A surface made of small side chains and exposed backbone, bordered by charged groups, poses a mixed chemical problem: a binder must cover it while compensating the polar atoms from which it displaces water. The site considered here, formed by strands and loops of an ASCH domain-containing protein from a marine sediment metagenome, is of this kind.

The target has the sequence: MCATAFSVSPILRLKRSSQSGNKVMTAAWQTVYSQNQAYAWIFGSGRIDLTNMAAGDSIEIRVSSRQIAGGAYAIEDMMDYDDAQPTNKQKVTIGSFIDTFGVIVEMRQTAVAVALLTLYCEFSDAIR

The starting design is a 94-residue helical minibinder: SLRERILENLRTAESEEELWDLFRKNVRKAGREYLGVDVSGYSREEIFEMGREIVEYLKREKPEDEKGRIVLMNLMVELEVFEKGGYEWLQANN

The two are predicted to dock like this:
Amino acid sequence: MCATAFSVSPILRLKRSSQSGNKVMTAAWQTVYSQNQAYAWIFGSGRIDLTNMAAGDSIEIRVSSRQIAGGAYAIEDMMDYDDAQPTNKQKVTIGSFIDTFGVIVEMRQTAVAVALLTLYCEFSDAIR
Amino acid sequence: SLRERILENLRTAESEEELWDLFRKNVRKAGREYLGVDVSGYSREEIFEMGREIVEYLKREKPEDEKGRIVLMNLMVELEVFEKGGYEWLQANN
């Protein structure tokens, strides 16, 4: 029997998540992206476009993850943004996590200047 | 109106704890901006008192700028909601 040993390097491949799109903000924490896996996984990234914020608007972003399959979620990061964002800082990047069994990205609006915001959010899924 | 849009947003909260957390954070931001006060470590009652102080300050200053007026209205509506019964009142009076 001739056995050929393959050494396959892991290749991180990302595609735009179907969860990407315009999200209407509320005062309650709304899930804008989530992934749960029974196996260790990679959260690719998120980008949140804050262009629509005006003076007096406030929003918060909360990222939670779990590092054990079926385990409890814990907050990785919380971010808040107020008012119109500077032109060169209107997009927020949420960085990648490796060896995760779940990620939840949540958002809410805490202050209203004109109307409830609609913010574009884009996420990447890792392809196995 | 701005008041009604603020109430519309607050009605989407899912618990009293969410309303409280939102209010506390708004008081913290406004206290820092307008009074130069850091409310870290303040009790619940101290946060309410600070919220009232900020509202009185902004009413006296009569902000001509759009942001000051918006901050004033958000805090006033939030205080009104809590004074009338909080989450339960808000859900009963939408």

All structures and outcomes described here are computed, and binding has not been measured. Each mutant carries substitutions in the binder and is compared with the reference, the best design up to that point.

Phenylalanine in place of Asn9, with isoleucine in place of Glu18, is computed to be strongly favorable. On helix 1, Asn9 hydrogen-bonds to the backbone of target Ala27 and Gln109. The ring gives up those bonds and lies against target Ala27, Gln109 through Val112, and Leu116, plausibly burying more nonpolar surface. Position 18, on helix 2, meets target Ala28 with either side chain. Although a few packing contacts are lost elsewhere, both substitutions enter the reference.

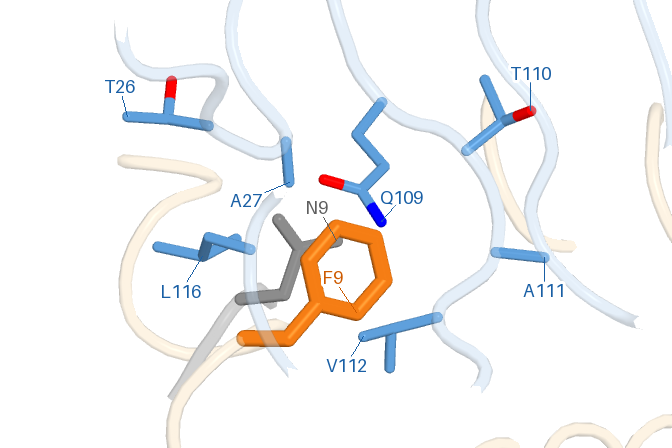
Phenylalanine (orange) in place of Asn9 (gray), with target residues in blue, including Ala27, Gln109, Val112 and Leu116. Here and below, any dashes link polar atoms that lie close in one sampled model; some don't hold up in repeat predictions, and the text doesn't count them.

Phenylalanine in place of Leu2 and aspartate in place of Lys67 are together computed to be strongly unfavorable. The ring firms up a marginal contact with target Ala113, but helix 4 loses the salt bridge from Lys67 to target Asp83, and the aspartate only grazes target Ala55. The missing charge pair is the likelier cause.

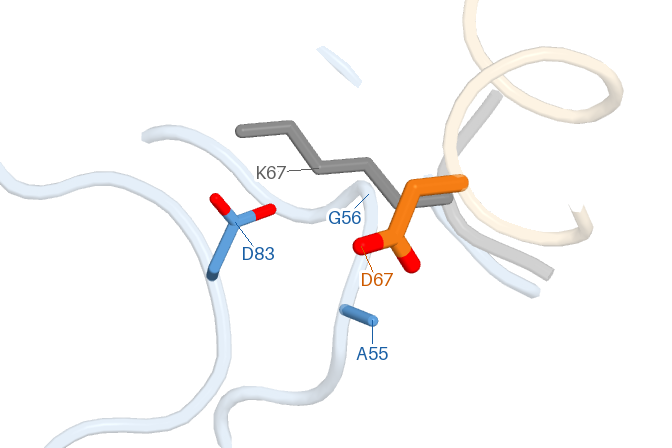
Aspartate in place of Lys67, with target Ala55, Gly56 and Asp83.

A mutant with asparagine in place of Arg5 and lysine in place of Glu66 is computed to be favorable. Arg5 merely rests against target Val114 in the reference, whereas the shorter amide also hydrogen-bonds to its backbone. Position 66 makes no lasting target contact in either form, though a longer-range electrostatic contribution is possible. Both substitutions are carried forward.

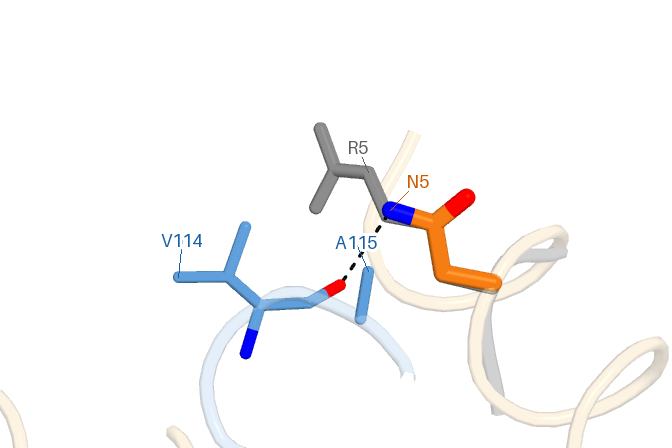
Asparagine in place of Arg5, with target Val114 and Ala115.

With aspartate in place of Thr12 and glutamate in place of Leu22, the result is computed to be highly unfavorable. In the reference, Thr12 touches target Thr26 and bonds to the backbone of target Ala27, while Leu22 covers target Thr110. Burying carboxylates there may be costly, but the mutant cannot be placed reliably, so its contacts are unknown.

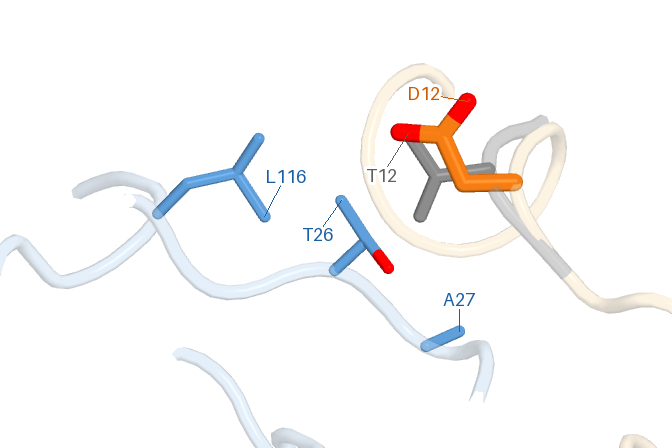
Aspartate in place of Thr12, with target Thr26, Ala27 and Leu116.

Leucine in place of Ile18, combined with phenylalanine in place of Leu22, is computed to be markedly unfavorable. Position 18 loosens its contact with target Ala28. The ring reaches beyond target Thr110 to Ala27 and Arg108, and binder Lys29 gains a hydrogen bond to target Ser58, but binder Asn26 loses its bond to the Thr110 backbone. The added bulk may unseat helix 2.

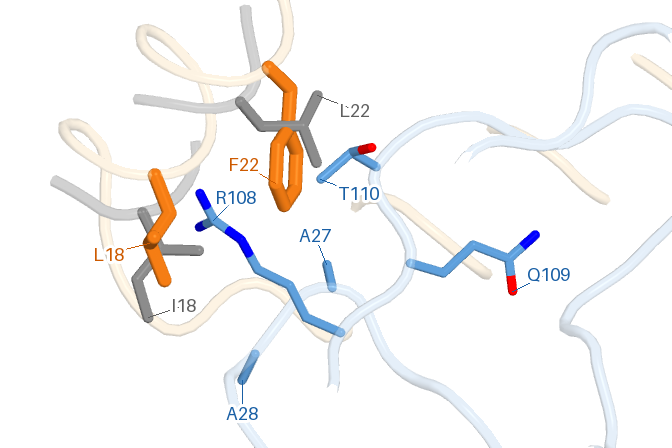
Phenylalanine in place of Leu22 and leucine in place of Ile18, with target Ala27, Ala28, Arg108 and Thr110.

Arginine in place of Leu2 with glutamate in place of Leu22 is computed to be unfavorable. Position 2 exchanges packing against target Val114 for a hydrogen bond to the backbone of target Ala113. Glutamate still meets target Thr110, so the cost may lie in removing water from a charge that has no partner.

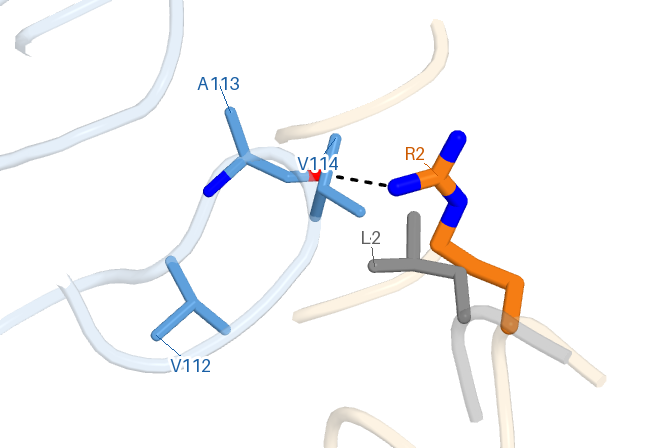
Arginine in place of Leu2, with target Val112, Ala113 and Val114.

The pairing of histidine in place of Asn26 and valine in place of Ile70 is computed to be unfavorable. Histidine keeps the backbone bond to target Thr110, and valine still touches target Gly56 and Ala113. The effect may be indirect: although binder Lys66 now reaches target Ala55, binder Asn74 loses its bond to target Val112, and binder Lys29 its packing against target Asp82.

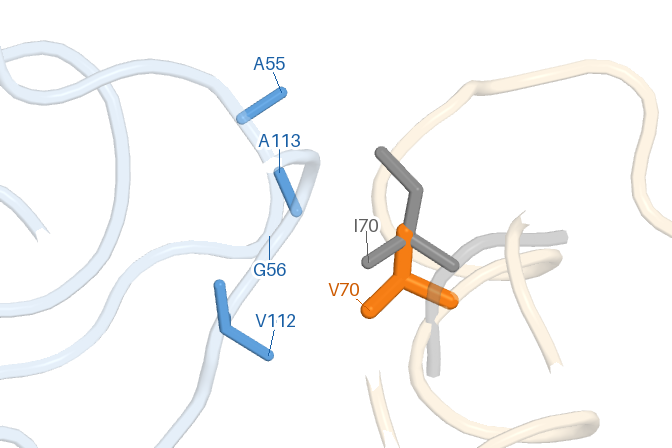
Valine in place of Ile70, with target Gly56 and Ala113.

Phenylalanine in place of Glu14 and valine in place of Asn74 give a mutant computed to be strongly unfavorable. The loop residue at 14 now only brushes target Ala28, and valine cannot reproduce the asparagine's hydrogen bond to the target Val112 backbone. The bond from binder Asn26 to target Thr110 also disappears, suggesting a wider loss of backbone recognition.

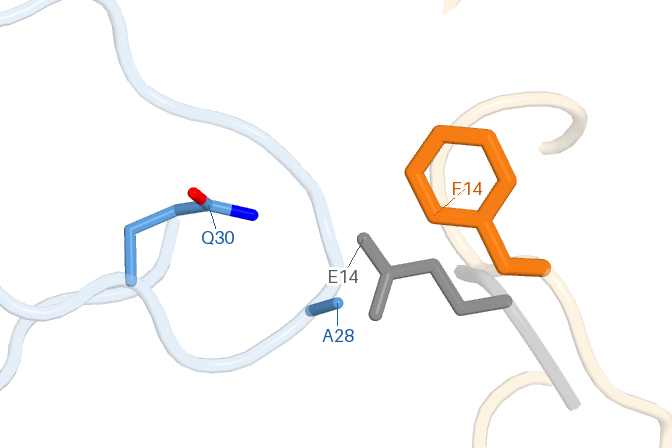
Phenylalanine in place of Glu14, with target Ala28 and Gln30.

Methionine in place of Glu14, alongside valine in place of Lys29, is computed to be unfavorable. Neither new side chain engages the target consistently, which removes a contact with target Ala28 and the salt bridges from Lys29 to target Asp80 and Asp82. Binder Lys25 picks up Asp80, apparently without making up the loss.

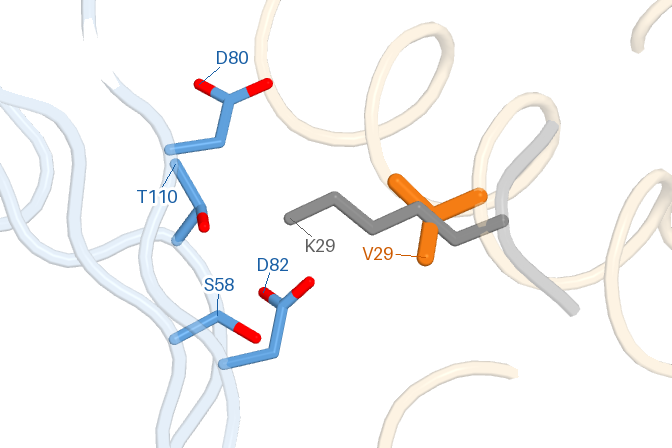
Valine in place of Lys29, with target Ser58, Asp80 and Asp82.

For leucine in place of Thr12 and asparagine in place of Leu22, the effect is computed to be very unfavorable. Leucine stays against target Thr26 but has no hydroxyl to offer the target Ala27 backbone. Asparagine keeps contact with target Thr110 and adds a backbone bond, which seems a poor exchange for the threonine's bond and the nonpolar surface of Leu22.

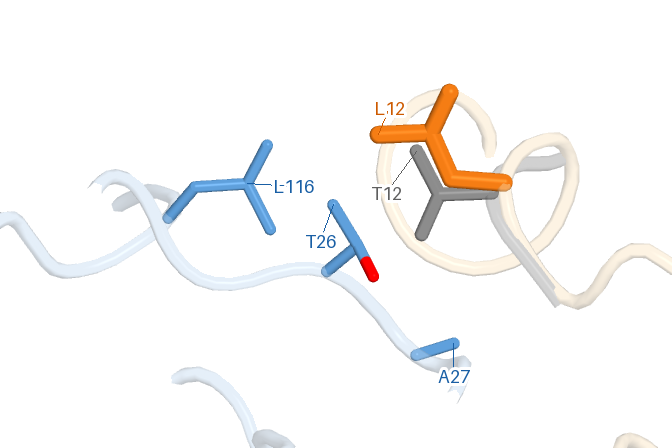
Leucine in place of Thr12, with target Thr26 and Ala27.

Arginine in place of Thr12 with leucine in place of Ile70 is computed to be highly unfavorable. Position 12 loses its bond to target Ala27, instead lying against target Thr26 and Leu116 and forming a main-chain bond with target Ala28. Leucine retains the isoleucine's partners. The binder shifts on the target, perhaps to accommodate the long arginine.

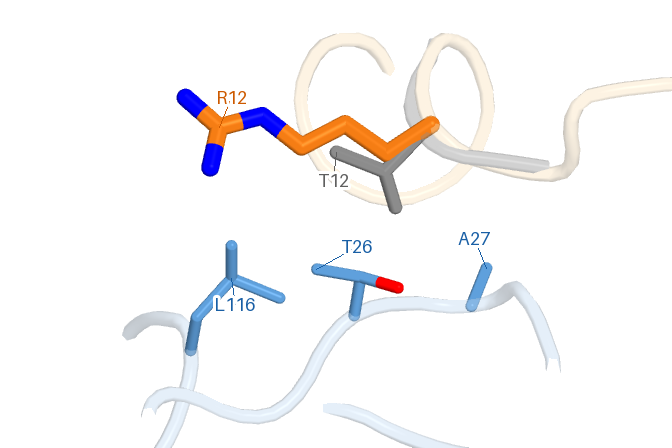
Arginine in place of Thr12, with target Thr26, Ala27 and Leu116.

A mutant bearing arginine in place of Leu2 and glutamate in place of Asn74 is computed to be about neutral. Position 2 leaves target Val114 and only skims Ala113. Position 74 is still modelled with a bond to the target Val112 backbone and adds contact with target Ala111, while binder Ile70 parts from target Gly56. Gains and losses may cancel, and the reference is unchanged.

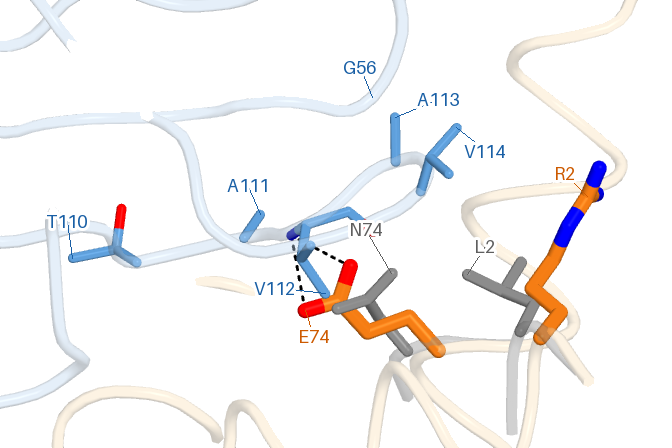
Glutamate in place of Asn74 and arginine in place of Leu2, with target Ala111 through Val114.

Tyrosine in place of Thr12, together with phenylalanine in place of Asn74, is computed to be strongly unfavorable. Both original residues are compact and bond to target backbone, at Ala27 and Val112 respectively. The rings may be too large, but no dependable arrangement of the complex emerges to confirm this.

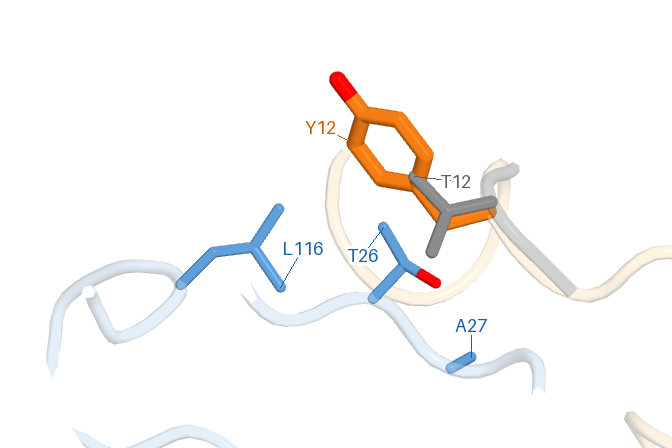
Tyrosine in place of Thr12, with target Thr26, Ala27 and Leu116.

Introducing lysine in place of Phe9 and leucine in place of Lys25 is computed to be markedly unfavorable. The new lysine bonds to the backbone of target Thr110 but abandons target Ala27, Gln109 and Ala111. Leucine removes a positive charge near target Arg108, yet forfeits the salt bridge to target Glu60. Either loss could account for the result.

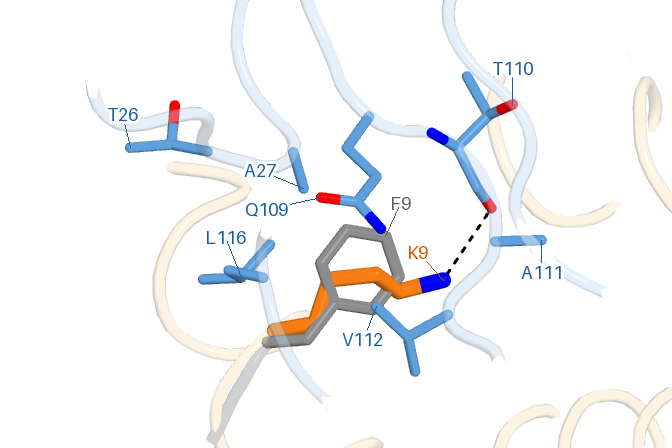
Lysine in place of Phe9, with target Ala27, Thr110, Val112 and Leu116.

With asparagine in place of Leu22 and phenylalanine in place of Ile70, the change is computed to be very unfavorable. Asparagine again adds a bond to the target Thr110 backbone, the ring extends past target Gly56 and Ala113 to Ala55, and binder Ile6 reaches target Val112. These gains do not explain the outcome.

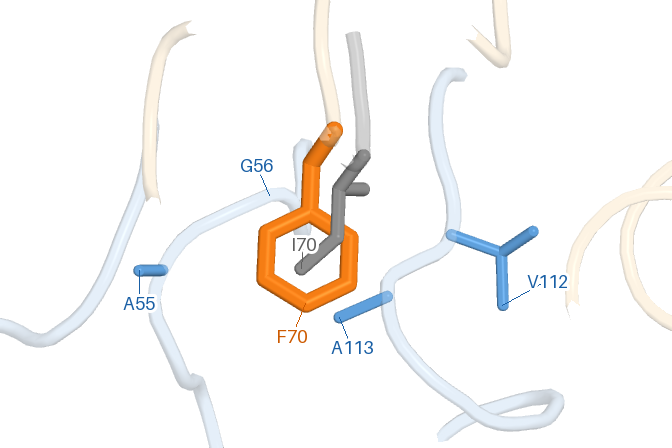
Phenylalanine in place of Ile70, with target Ala55, Gly56 and Ala113.

Glutamate in place of Ile18 and histidine in place of Glu78 are jointly computed to be favorable. Position 18 returns to its starting residue and still touches target Ala28, while position 78, on helix 4, has no persistent target contact before or after. The contacts offer no explanation, though the reversion suggests that the earlier gain owes more to Phe9 than to Ile18. This mutant becomes the reference.

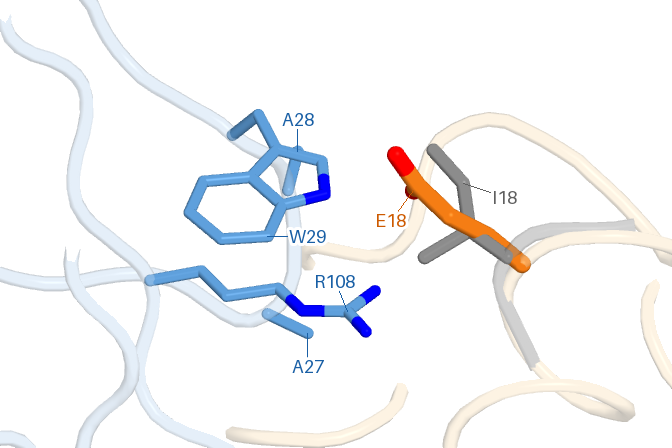
Glutamate in place of Ile18, with target Ala28, Trp29 and Arg108.

Glutamate in place of both Lys25 and Lys29 is computed to be strongly unfavorable. The lysines form salt bridges from helix 2, the former to target Glu60 and the latter to target Asp80 and Asp82. The glutamates face those same acids and presumably repel them, despite a new bridge from binder Arg28 to Asp80.

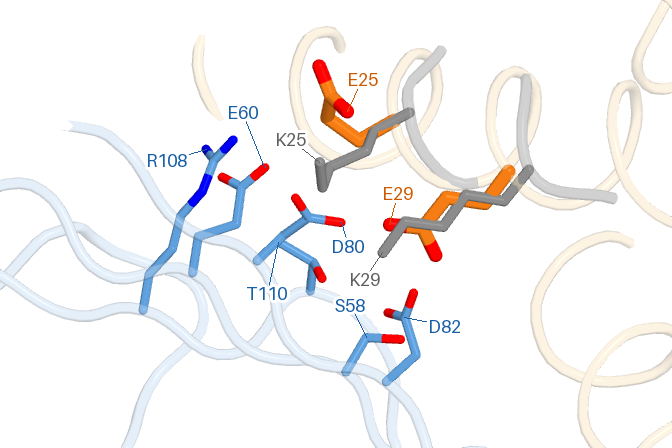
Glutamate in place of Lys25 and Lys29, with target Glu60, Asp80 and Asp82.

Valine in place of Phe9, with leucine in place of Ile70, is computed to be highly unfavorable. Of the ring's partners, valine reaches only target Val112 and Leu116. Leucine keeps target Ala113 but loses Gly56, and binder Asn5 separates from target Ala115. The interface is probably left underfilled.

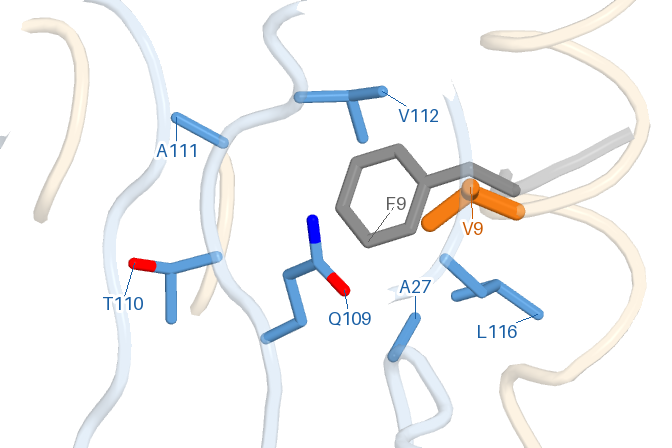
Valine in place of Phe9, with target Ala27, Val112 and Leu116.

The combination of tyrosine in place of Phe9 and methionine in place of Leu22 is computed to be strongly unfavorable. Tyrosine preserves the ring's packing and adds bonds to the backbone of target Thr110 and Ala111, while methionine touches target Ala27 as well as Thr110. The penalty is not evident from the contacts; a crowded hydroxyl or the flexibility of methionine might contribute.

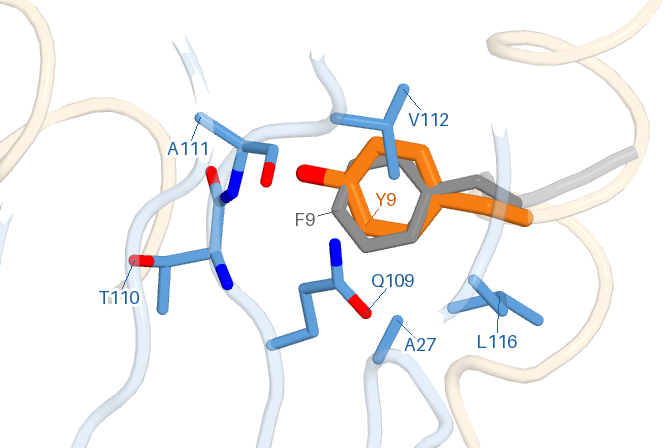
Tyrosine in place of Phe9, with target Ala27, Thr110, Ala111 and Leu116.

The best design overall therefore carries asparagine in place of Arg5, phenylalanine in place of Asn9, lysine in place of Glu66 and histidine in place of Glu78. Relative to the start, this set is computed to be strongly favorable, and the interface is predicted with confidence.

Its sequence is: SLRENILEFLRTAESEEELWDLFRKNVRKAGREYLGVDVSGYSREEIFEMGREIVEYLKREKPEDKKGRIVLMNLMVHLEVFEKGGYEWLQANN

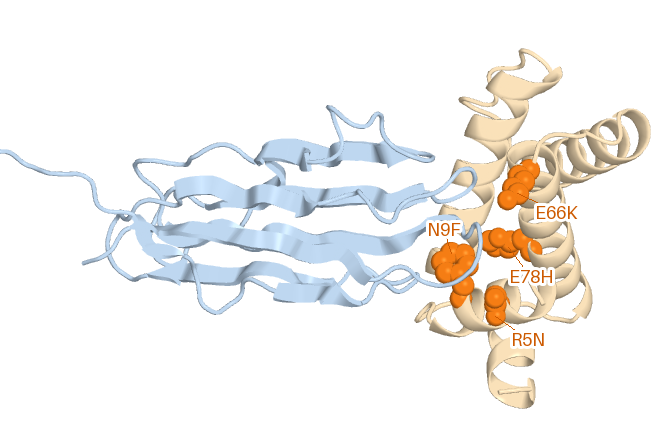
The whole final complex, with the target pale blue, the binder pale orange and side chains that differ from the start as orange spheres.

Because the substitutions come in pairs, preferences at single positions remain inferences. Against this target, the predictions favor phenylalanine at binder position 9, spanning target Ala27, Gln109 through Val112, and Leu116. They support it with mid-sized aliphatic side chains, Leu22 against target Thr110 and Ile70 against target Gly56 and Ala113. They also favor compact polar residues that bond to exposed backbone: binder Asn5, Thr12, Asn26 and Asn74 meet target Val114, Ala27, Thr110 and Val112 respectively, with glutamate tolerated at 74 in one pairing. Complementary charges complete the interface, with binder lysines at 25, 29 and 67 facing target Glu60, Asp80, Asp82 and Asp83, and binder Asp21 facing target Arg108.

The predictions disfavor mutants that remove or reverse those positive charges, and every mutant examined that replaces Phe9, Thr12, Leu22 or Ile70, even with a close chemical relative. Additional contacts alone are a poor guide, since several mutants gain hydrogen bonds or packing and are still computed to be strongly unfavorable.